# Fitting an antibody Fv to an acyl carrier protein

A phenylalanine in the last helix of this Streptomycetaceae acyl carrier protein marks the site, with a hydrophobic patch beside it and a polar C-terminal tail beyond. Nothing here rests on a binding measurement: every structure and outcome is a prediction.

Target sequence: MTDQQQPAPAIHPRLRDLLVHELRIEPDALNPTSTLAAIGLDSLAEVELSVLLTEEFGTPVTEDQITGLHTLENLNRFFISTSQEG

Starting Fv: VH: QVQLVQSGAEVKKPGASVKVSCKASGYTFTKTYLHWVRQAPGQGLEYMGWIKTKDGETNYAQKFQGRVTMTRDTSISTVYMEVRRLRSDDTAVYYCATNAFLGLVWGQGTLVTVSS VL: DIVMTQSPSSLSASVGDRVTITCRASQNFDGLLHWYQHEPGKAPKLLIYAADNLAGGVTSRFSGSGSGTDFTLTISTLQPEDFATYYCLQANPNSITFGGGTKVDIK

Predicted starting complex, target first:
Amino acid sequence: MTDQQQPAPAIHPRLRDLLVHELRIEPDALNPTSTLAAIGLDSLAEVELSVLLTEEFGTPVTEDQITGLHTLENLNRFFISTSQEG
Amino acid sequence: QVQLVQSGAEVKKPGASVKVSCKASGYTFTKTYLHWVRQAPGQGLEYMGWIKTKDGETNYAQKFQGRVTMTRDTSISTVYMEVRRLRSDDTAVYYCATNAFLGLVWGQGTLVTVSS
Amino acid sequence: DIVMTQSPSSLSASVGDRVTITCRASQNFDGLLHWYQHEPGKAPKLLIYAADNLAGGVTSRFSGSGSGTDFTLTISTLQPEDFATYYCLQANPNSITFGGGTKVDIK
């Protein structure tokens, strides 16, 4: 069975905007299966992202929690699961 | 340290109403939904519905339509959940929960006992 | 709507046993799968977030794995405090989807 894995959901447009425009991540680096490190999220950028996500969702987000997600896919799934496009 | 603190245990007779409060702290109250879940003795968790704290919009699970009302008071970061026309099978621990980065933060639970 | 099916619904085990609990979603979902431990009368306690990450303060004998629609919680060496009900759960702002639970009892 060659396709037992479901494709990752598309990156949420708001998350893409934060990564590209606020954190200056290259748009071409945004592969869902990539680690956060591989897309260019170093420790400083993870701190900056934690502040942006805290502001976005109104709940505390720490760098350690972002590090624990490991991949862009997990970060995206968190964003989708927490976000409500209004 | 997102925290939800619920009002204390209640004992009610069939046909009465109960109103349980859930006070939030440690986050921006108006940016999340607040959910209610209950557990009757010997049963699994049962979803009741949500309230959007920003504007008061609600959505109730079908089983509870017409008997449950959720409201909020943003000035004290508190949600209220009222169940009317109580029956003995409404005896349960009632939990509030809100979305956080790591899934849900839960209140401590409120035991509501419905007996004659 | 997405249905989460946990297996087994209950099990009996002895202290020291390895316990494996599974959760299967009826279809793929966009959110993250979490595992909770629940003792009656207490708030559910987060064990594992995002399928395989240990929550803060949780003993490393708990572990999680899986992706897509198939997820597993493992307790490597069961302790007396681990006799509880375990739930897989996915939460969105406008919904919560959780399994029926797995009750772990003393053999």

Numbering is sequential along each chain. Antibody residues are labelled heavy-chain or light-chain, and unlabelled ones are the target's.

At the start, heavy-chain Phe101 in CDR-H3 lies against Phe78 and its neighbours. CDR-H1 follows the target from Glu55 to Thr59, CDR-L1 hydrogen-bonds to Arg77, and CDR-L3 meets Ser81 and Thr82. Each trial mutates the working design, the best so far, and is compared with it.

## Heavy-chain Asn99Leu

Heavy-chain Asn99Leu, in CDR-H3, ranks better than the start. The asparagine only grazes Thr59, whereas the leucine packs against Thr82, and light-chain Asn92 gains a hydrogen bond to Gln84. A nonpolar side chain probably suits the threonine's methyl group better than an amide with no partner. The mutation enters the working design.

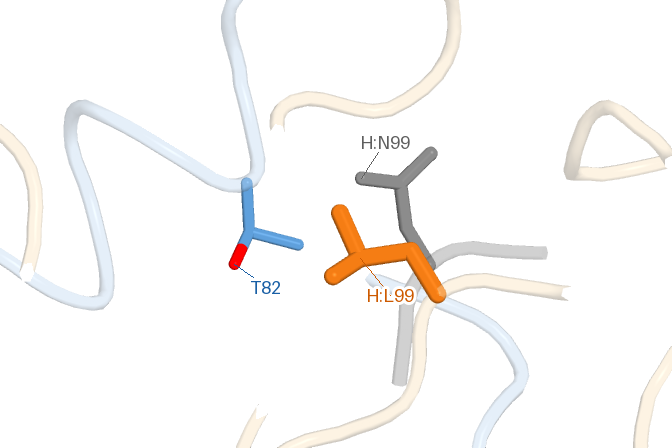
Heavy-chain Asn99Leu beside Thr82, with the old side chain gray, the new one orange and the target blue. Throughout, dashed lines are the polar contacts of just the one model drawn; the description keeps to bonds found in a majority of the models.

## Light-chain Tyr49Arg and Asn94Asp

With light-chain Tyr49Arg in the framework and Asn94Asp in CDR-L3, computed binding goes down sharply. The tyrosine covers Gly68 and Leu69 and hydrogen-bonds to the Gly68 backbone; the arginine trades this for contact with Phe78. The aspartate loses the asparagine's hold on Glu85 and the Gly86 backbone. A positive charge by a hydrophobic patch and a negative one by an acidic tail could each be costly.

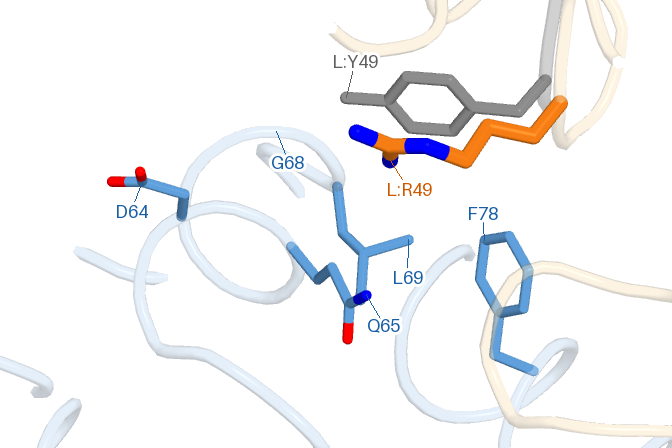
Light-chain Tyr49Arg with Asp64, Gln65, Gly68, Leu69 and Phe78.

## Heavy-chain Phe101Leu

Heavy-chain Phe101Leu scores below the working design. Leucine keeps Gln65, Leu69 and Phe78 but no longer reaches Val61 or Ile66. The smaller side chain seems to fill the patch less completely, so the phenylalanine stays.

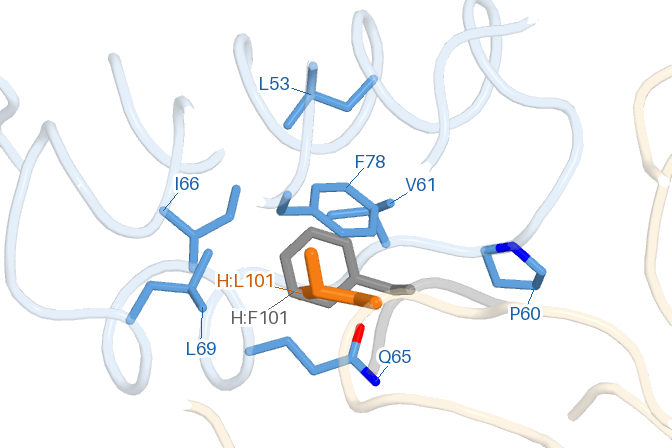
Heavy-chain Phe101Leu among Leu53, Val61, Gln65, Ile66, Leu69 and Phe78.

## Heavy-chain Leu99Gln and light-chain Asp30Glu

Pairing heavy-chain Leu99Gln with light-chain Asp30Glu lowers predicted affinity. Glutamine still lies on Thr82, though it brings a polar group back there. In CDR-L1, glutamate retains Pro9 and the backbone hydrogen bond to Arg77 but lets go of Ile80. This trial cannot divide the loss between them.

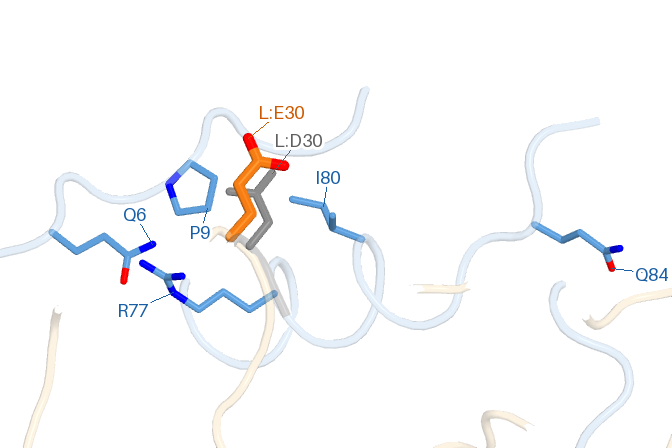
Light-chain Asp30Glu with Gln6, Pro9, Arg77, Ile80 and Gln84.

## Heavy-chain Leu102Val

Heavy-chain Leu102Val, in CDR-H3, ranks worse. Both side chains rest on Gln65, so the direct contact explains little. Light-chain Leu32 leaves Asn74 and light-chain Asn94 leaves Glu85, suggesting that the shorter, beta-branched valine alters how the Fv sits.

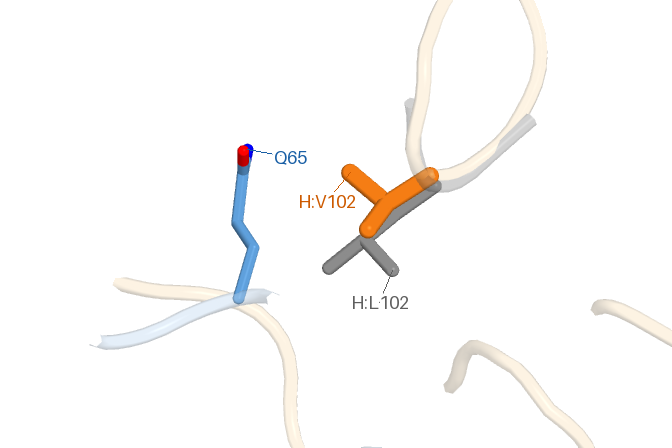
Heavy-chain Leu102Val next to Gln65.

## Heavy-chain Tyr27Ser and light-chain Pro93His

Computed binding goes down with heavy-chain Tyr27Ser and light-chain Pro93His. In CDR-H1, serine barely reaches Thr59, where the tyrosine packs. In CDR-L3, histidine gives up the proline's contact with Thr82, keeps Gln84 and hydrogen-bonds to the Ser81 backbone, partly through its own main chain. Lost packing may outweigh those bonds, but either mutation could be responsible.

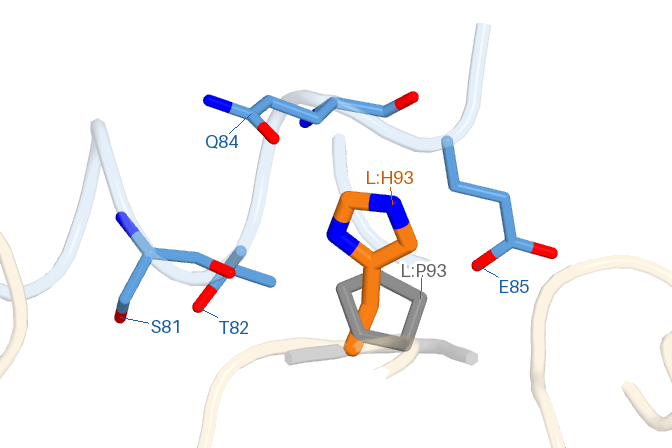
Light-chain Pro93His with Ser81, Thr82, Gln84 and Glu85.

## Heavy-chain Phe101Asn and light-chain Gly31Asn

The combination of heavy-chain Phe101Asn and light-chain Gly31Asn scores far below the working design. The complex cannot be placed reliably, so there are no new contacts to read. The CDR-L1 glycine only skims Arg77 and Ser81, while the phenylalanine covers the hydrophobic patch. A small amide on that patch is the likelier cause, though it is not tested alone.

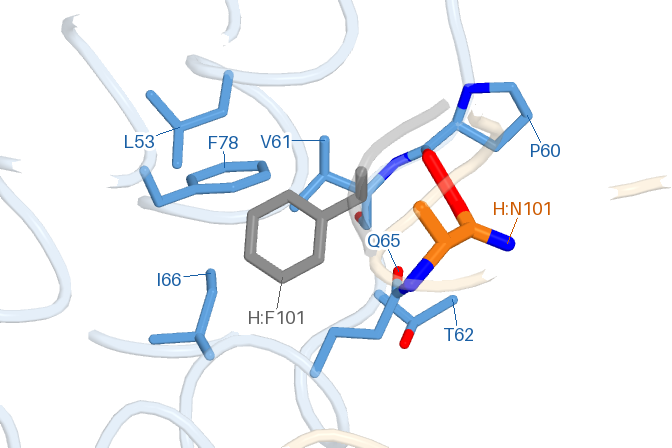
Heavy-chain Phe101Asn in an uncertain pose, with Leu53, Val61, Gln65, Ile66 and Phe78.

## Light-chain Asn92Asp

For light-chain Asn92Asp, in CDR-L3, predicted affinity is much lower. The asparagine packs and hydrogen-bonds with Gln84, while the aspartate merely brushes Ser81, and contacts shift in both chains. The two side chains are nearly the same shape, which points to charge: a carboxylate may be unwelcome near Glu85 and the C-terminus.

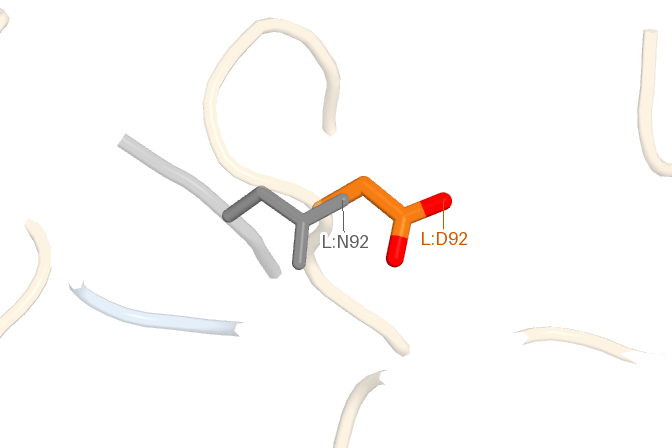
Light-chain Asn92Asp, with the old binder laid onto the new pose and no target residue near enough to draw.

## Light-chain Asp30Glu

On its own, light-chain Asp30Glu ranks worse. Aspartate fits against Pro9 and Ile80 with its backbone bonded to Arg77, but glutamate makes only glancing contact with Arg77 and Ile80. The charge is unchanged, so the extra length is the likely problem. This could also account for the earlier pairing, leaving the effect of heavy-chain Leu99Gln unresolved.

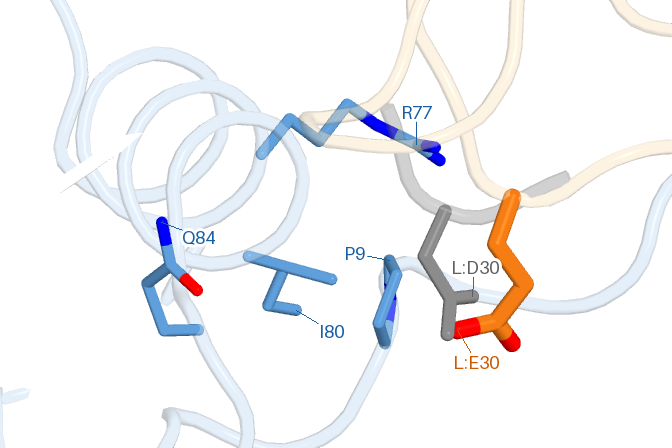
Light-chain Asp30Glu with Pro9, Arg77, Ile80 and Gln84.

## Light-chain Gly31Tyr and Tyr49Trp

Light-chain Gly31Tyr and Tyr49Trp together send computed binding far down. The new tyrosine packs on Ser81, and the tryptophan adds Gln65 to Gly68 and Leu69 but loses the hydrogen bond to the Gly68 backbone. Light-chain Asp30 also loses its bond to Arg77, and heavy-chain Phe101 slips off Ile66. Added bulk at either position may be displacing its neighbours.

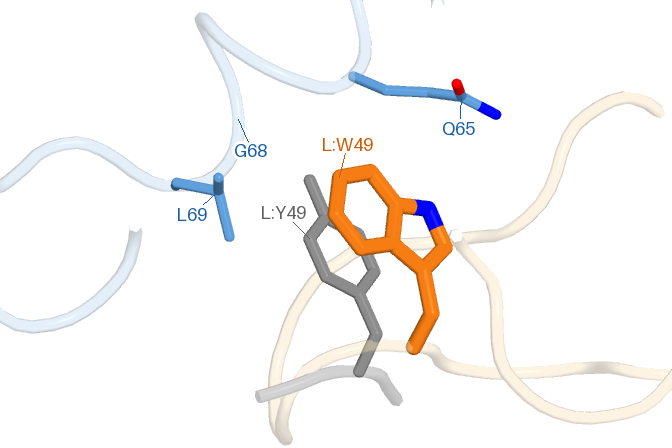
Light-chain Tyr49Trp with Gln65, Gly68 and Leu69.

## Heavy-chain Gly26Phe

Heavy-chain Gly26Phe, in CDR-H1, scores below the working design. The ring gets no more purchase on Pro60 than the glycine does, and the light chain loses contacts with His70 and Asn74. The local contacts offer no explanation, though the loop may need glycine's backbone freedom.

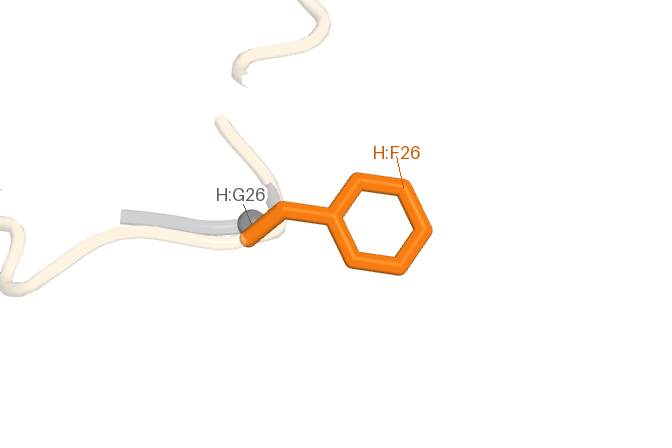
Heavy-chain Gly26Phe, with no target residue close enough to draw.

## Heavy-chain Tyr33Asn

Predicted affinity is lower with heavy-chain Tyr33Asn. In the working design this CDR-H1 tyrosine packs against Glu85 and hydrogen-bonds to it. Asparagine finds no consistent partner, presumably because it is too short to reach the tail.

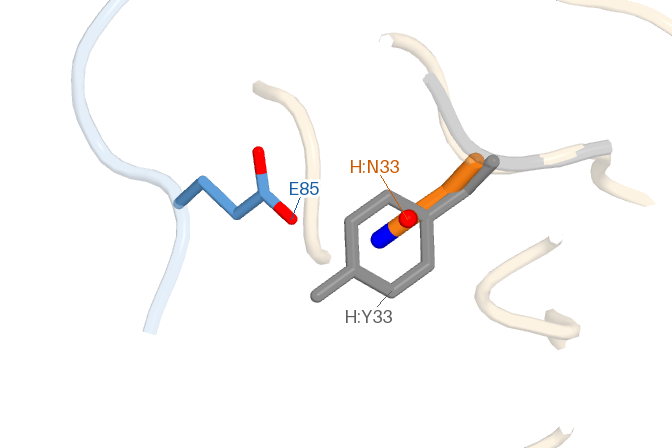
Heavy-chain Tyr33Asn with Glu85.

## Heavy-chain Tyr33Trp

Heavy-chain Tyr33Trp ranks worse. Tryptophan exchanges Glu85 for packing and hydrogen bonds with Gln84, while hydrogen bonds to Gly58 and Gln6 disappear elsewhere. With a smaller and a larger replacement both falling short, tyrosine seems to offer a useful combination of reach and a hydroxyl.

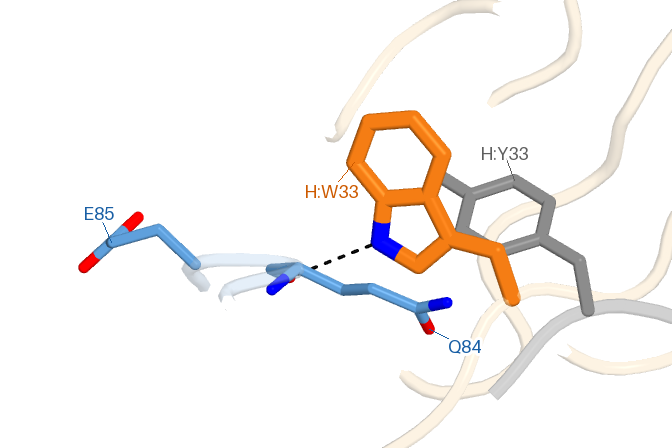
Heavy-chain Tyr33Trp with Gln84 and Glu85.

## Heavy-chain Phe101Leu and light-chain Pro93Tyr

Computed binding goes up when heavy-chain Phe101Leu is combined with light-chain Pro93Tyr. The leucine again holds Gln65, Leu69 and Phe78 without Val61 or Ile66. The tyrosine keeps the proline's Thr82 and Gln84, adds Ser83 and forms a main-chain hydrogen bond with Ser81. Light-chain Asn92 releases Gln84, so that contact is evidently dispensable.

Since the leucine alone ranks worse on the same background, the tyrosine makes the difference, although it is not tested without the leucine. Histidine forms the main-chain bond too, so the ring's broader cover of the tail may matter. Both mutations are carried forward.

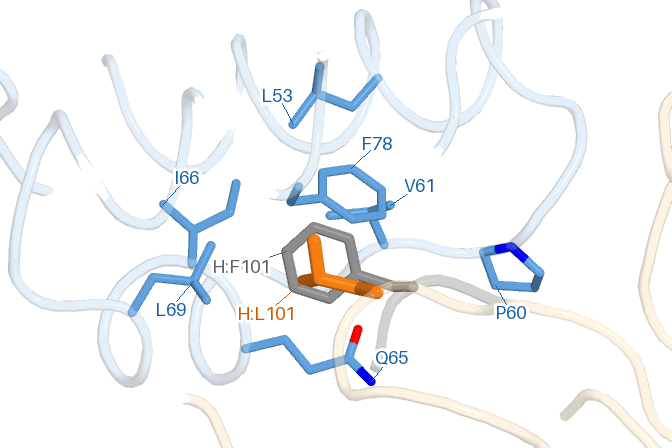
Heavy-chain Phe101Leu among Leu53, Val61, Gln65, Ile66, Leu69 and Phe78.

## Light-chain Asp30Gly and Asn53Leu

Light-chain Asp30Gly with Asn53Leu scores below the new working design. Glycine leaves Pro9 and Ile80 almost uncovered, and the backbone bond to Arg77 passes to light-chain Gly31. In CDR-L2, leucine replaces a hydrogen bond to His70 with packing on Leu69 and His70. Either the emptied space or the lost polar contact could explain the drop.

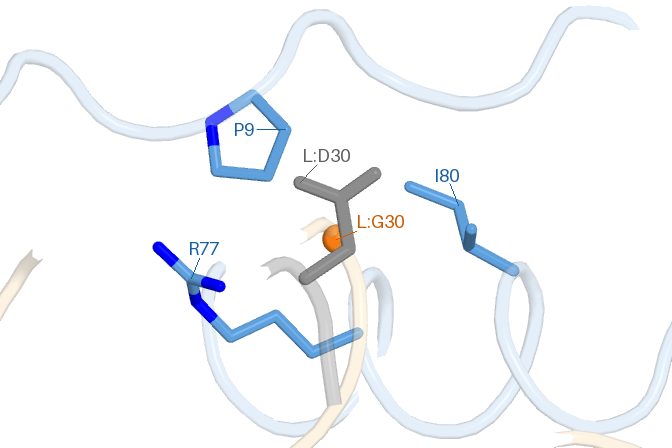
Light-chain Asp30Gly with Pro9, Arg77 and Ile80.

## Heavy-chain Thr28Val and Ala100Asn

Heavy-chain Thr28Val and Ala100Asn rank far worse as a pair. In CDR-H1, valine preserves the packing and main-chain bond with Gly58 but lacks the hydroxyl that also bonds to its backbone. In CDR-H3, asparagine, like alanine, scarcely meets Thr59 and Phe78. The bond to the Gly68 backbone moves from light-chain Tyr49 to light-chain Asn53. These modest changes do not readily explain so large a loss, though an unpaired amide near Phe78 may contribute.

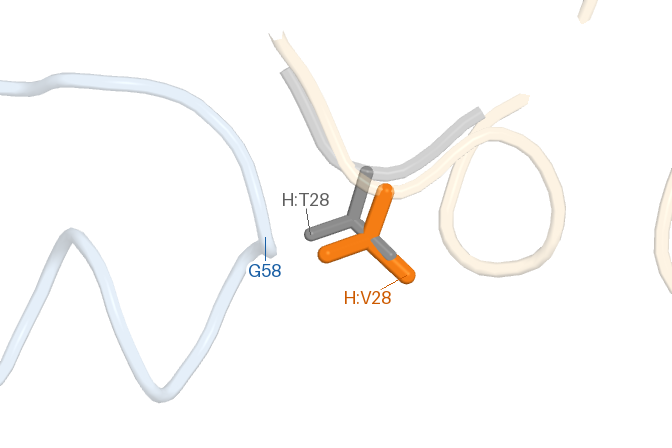
Heavy-chain Thr28Val beside Gly58.

## Heavy-chain Tyr27Leu and light-chain Asn92Tyr

With heavy-chain Tyr27Leu and light-chain Asn92Tyr, predicted affinity is higher. The leucine only skirts Gly58 and Thr59, giving up the old ring's packing on Thr59, and the new tyrosine lies on Ser81 just as the asparagine does. The contacts do not account for the gain, and neither mutation can claim it alone. They do suggest that the Thr59 packing is not essential. Both are kept.

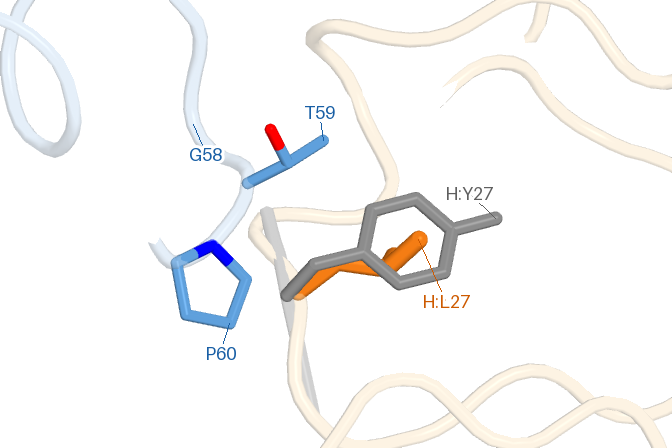
Heavy-chain Tyr27Leu with Gly58, Thr59 and Pro60.

## The resulting Fv

The best design overall carries heavy-chain Tyr27Leu, Asn99Leu and Phe101Leu with light-chain Asn92Tyr and Pro93Tyr. It ranks far better than the start, and its interface is predicted with confidence.

Final Fv: VH: QVQLVQSGAEVKKPGASVKVSCKASGLTFTKTYLHWVRQAPGQGLEYMGWIKTKDGETNYAQKFQGRVTMTRDTSISTVYMEVRRLRSDDTAVYYCATLALLGLVWGQGTLVTVSS VL: DIVMTQSPSSLSASVGDRVTITCRASQNFDGLLHWYQHEPGKAPKLLIYAADNLAGGVTSRFSGSGSGTDFTLTISTLQPEDFATYYCLQAYYNSITFGGGTKVDIK

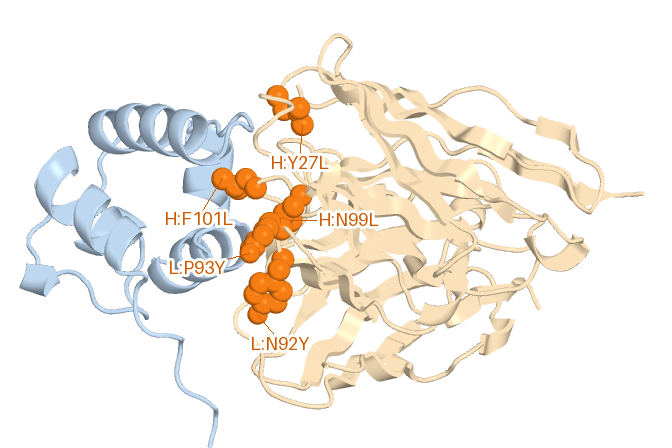
The final complex, with the target pale blue, the Fv pale orange and the side chains that differ from the start as orange spheres.

## What this target wants

The predictions favor a hydrophobic side chain at heavy-chain 101, on the patch formed by Val61, Gln65, Leu69 and Phe78. Phenylalanine outranks leucine in the direct comparison, although leucine serves in the final design and regains Val61 there. On either side they favor leucine at heavy-chain 99, against Thr82, and at heavy-chain 102, against Gln65.

From Ser81 into the tail, they favor uncharged side chains with broad faces. The clearest case is tyrosine at light-chain 93, with its main chain bonded to Ser81. Tyrosine is also preferred at heavy-chain 33, and at light-chain 92 it is part of a favorable pair.

Around the rim, aspartate at light-chain 30 appears to have the right length for Pro9 while its backbone holds Arg77. Heavy-chain Thr28 and light-chain Tyr49 bond to the backbones of Gly58 and Gly68 and seem worth keeping, though both are only changed in pairs.

The clearest thing to avoid is a negative charge at light-chain 92. Replacing heavy-chain Gly26 is also disfavored. Paired trials argue more tentatively against polar or charged groups near Phe78, aspartate at light-chain 94, and a side chain in place of light-chain Gly31.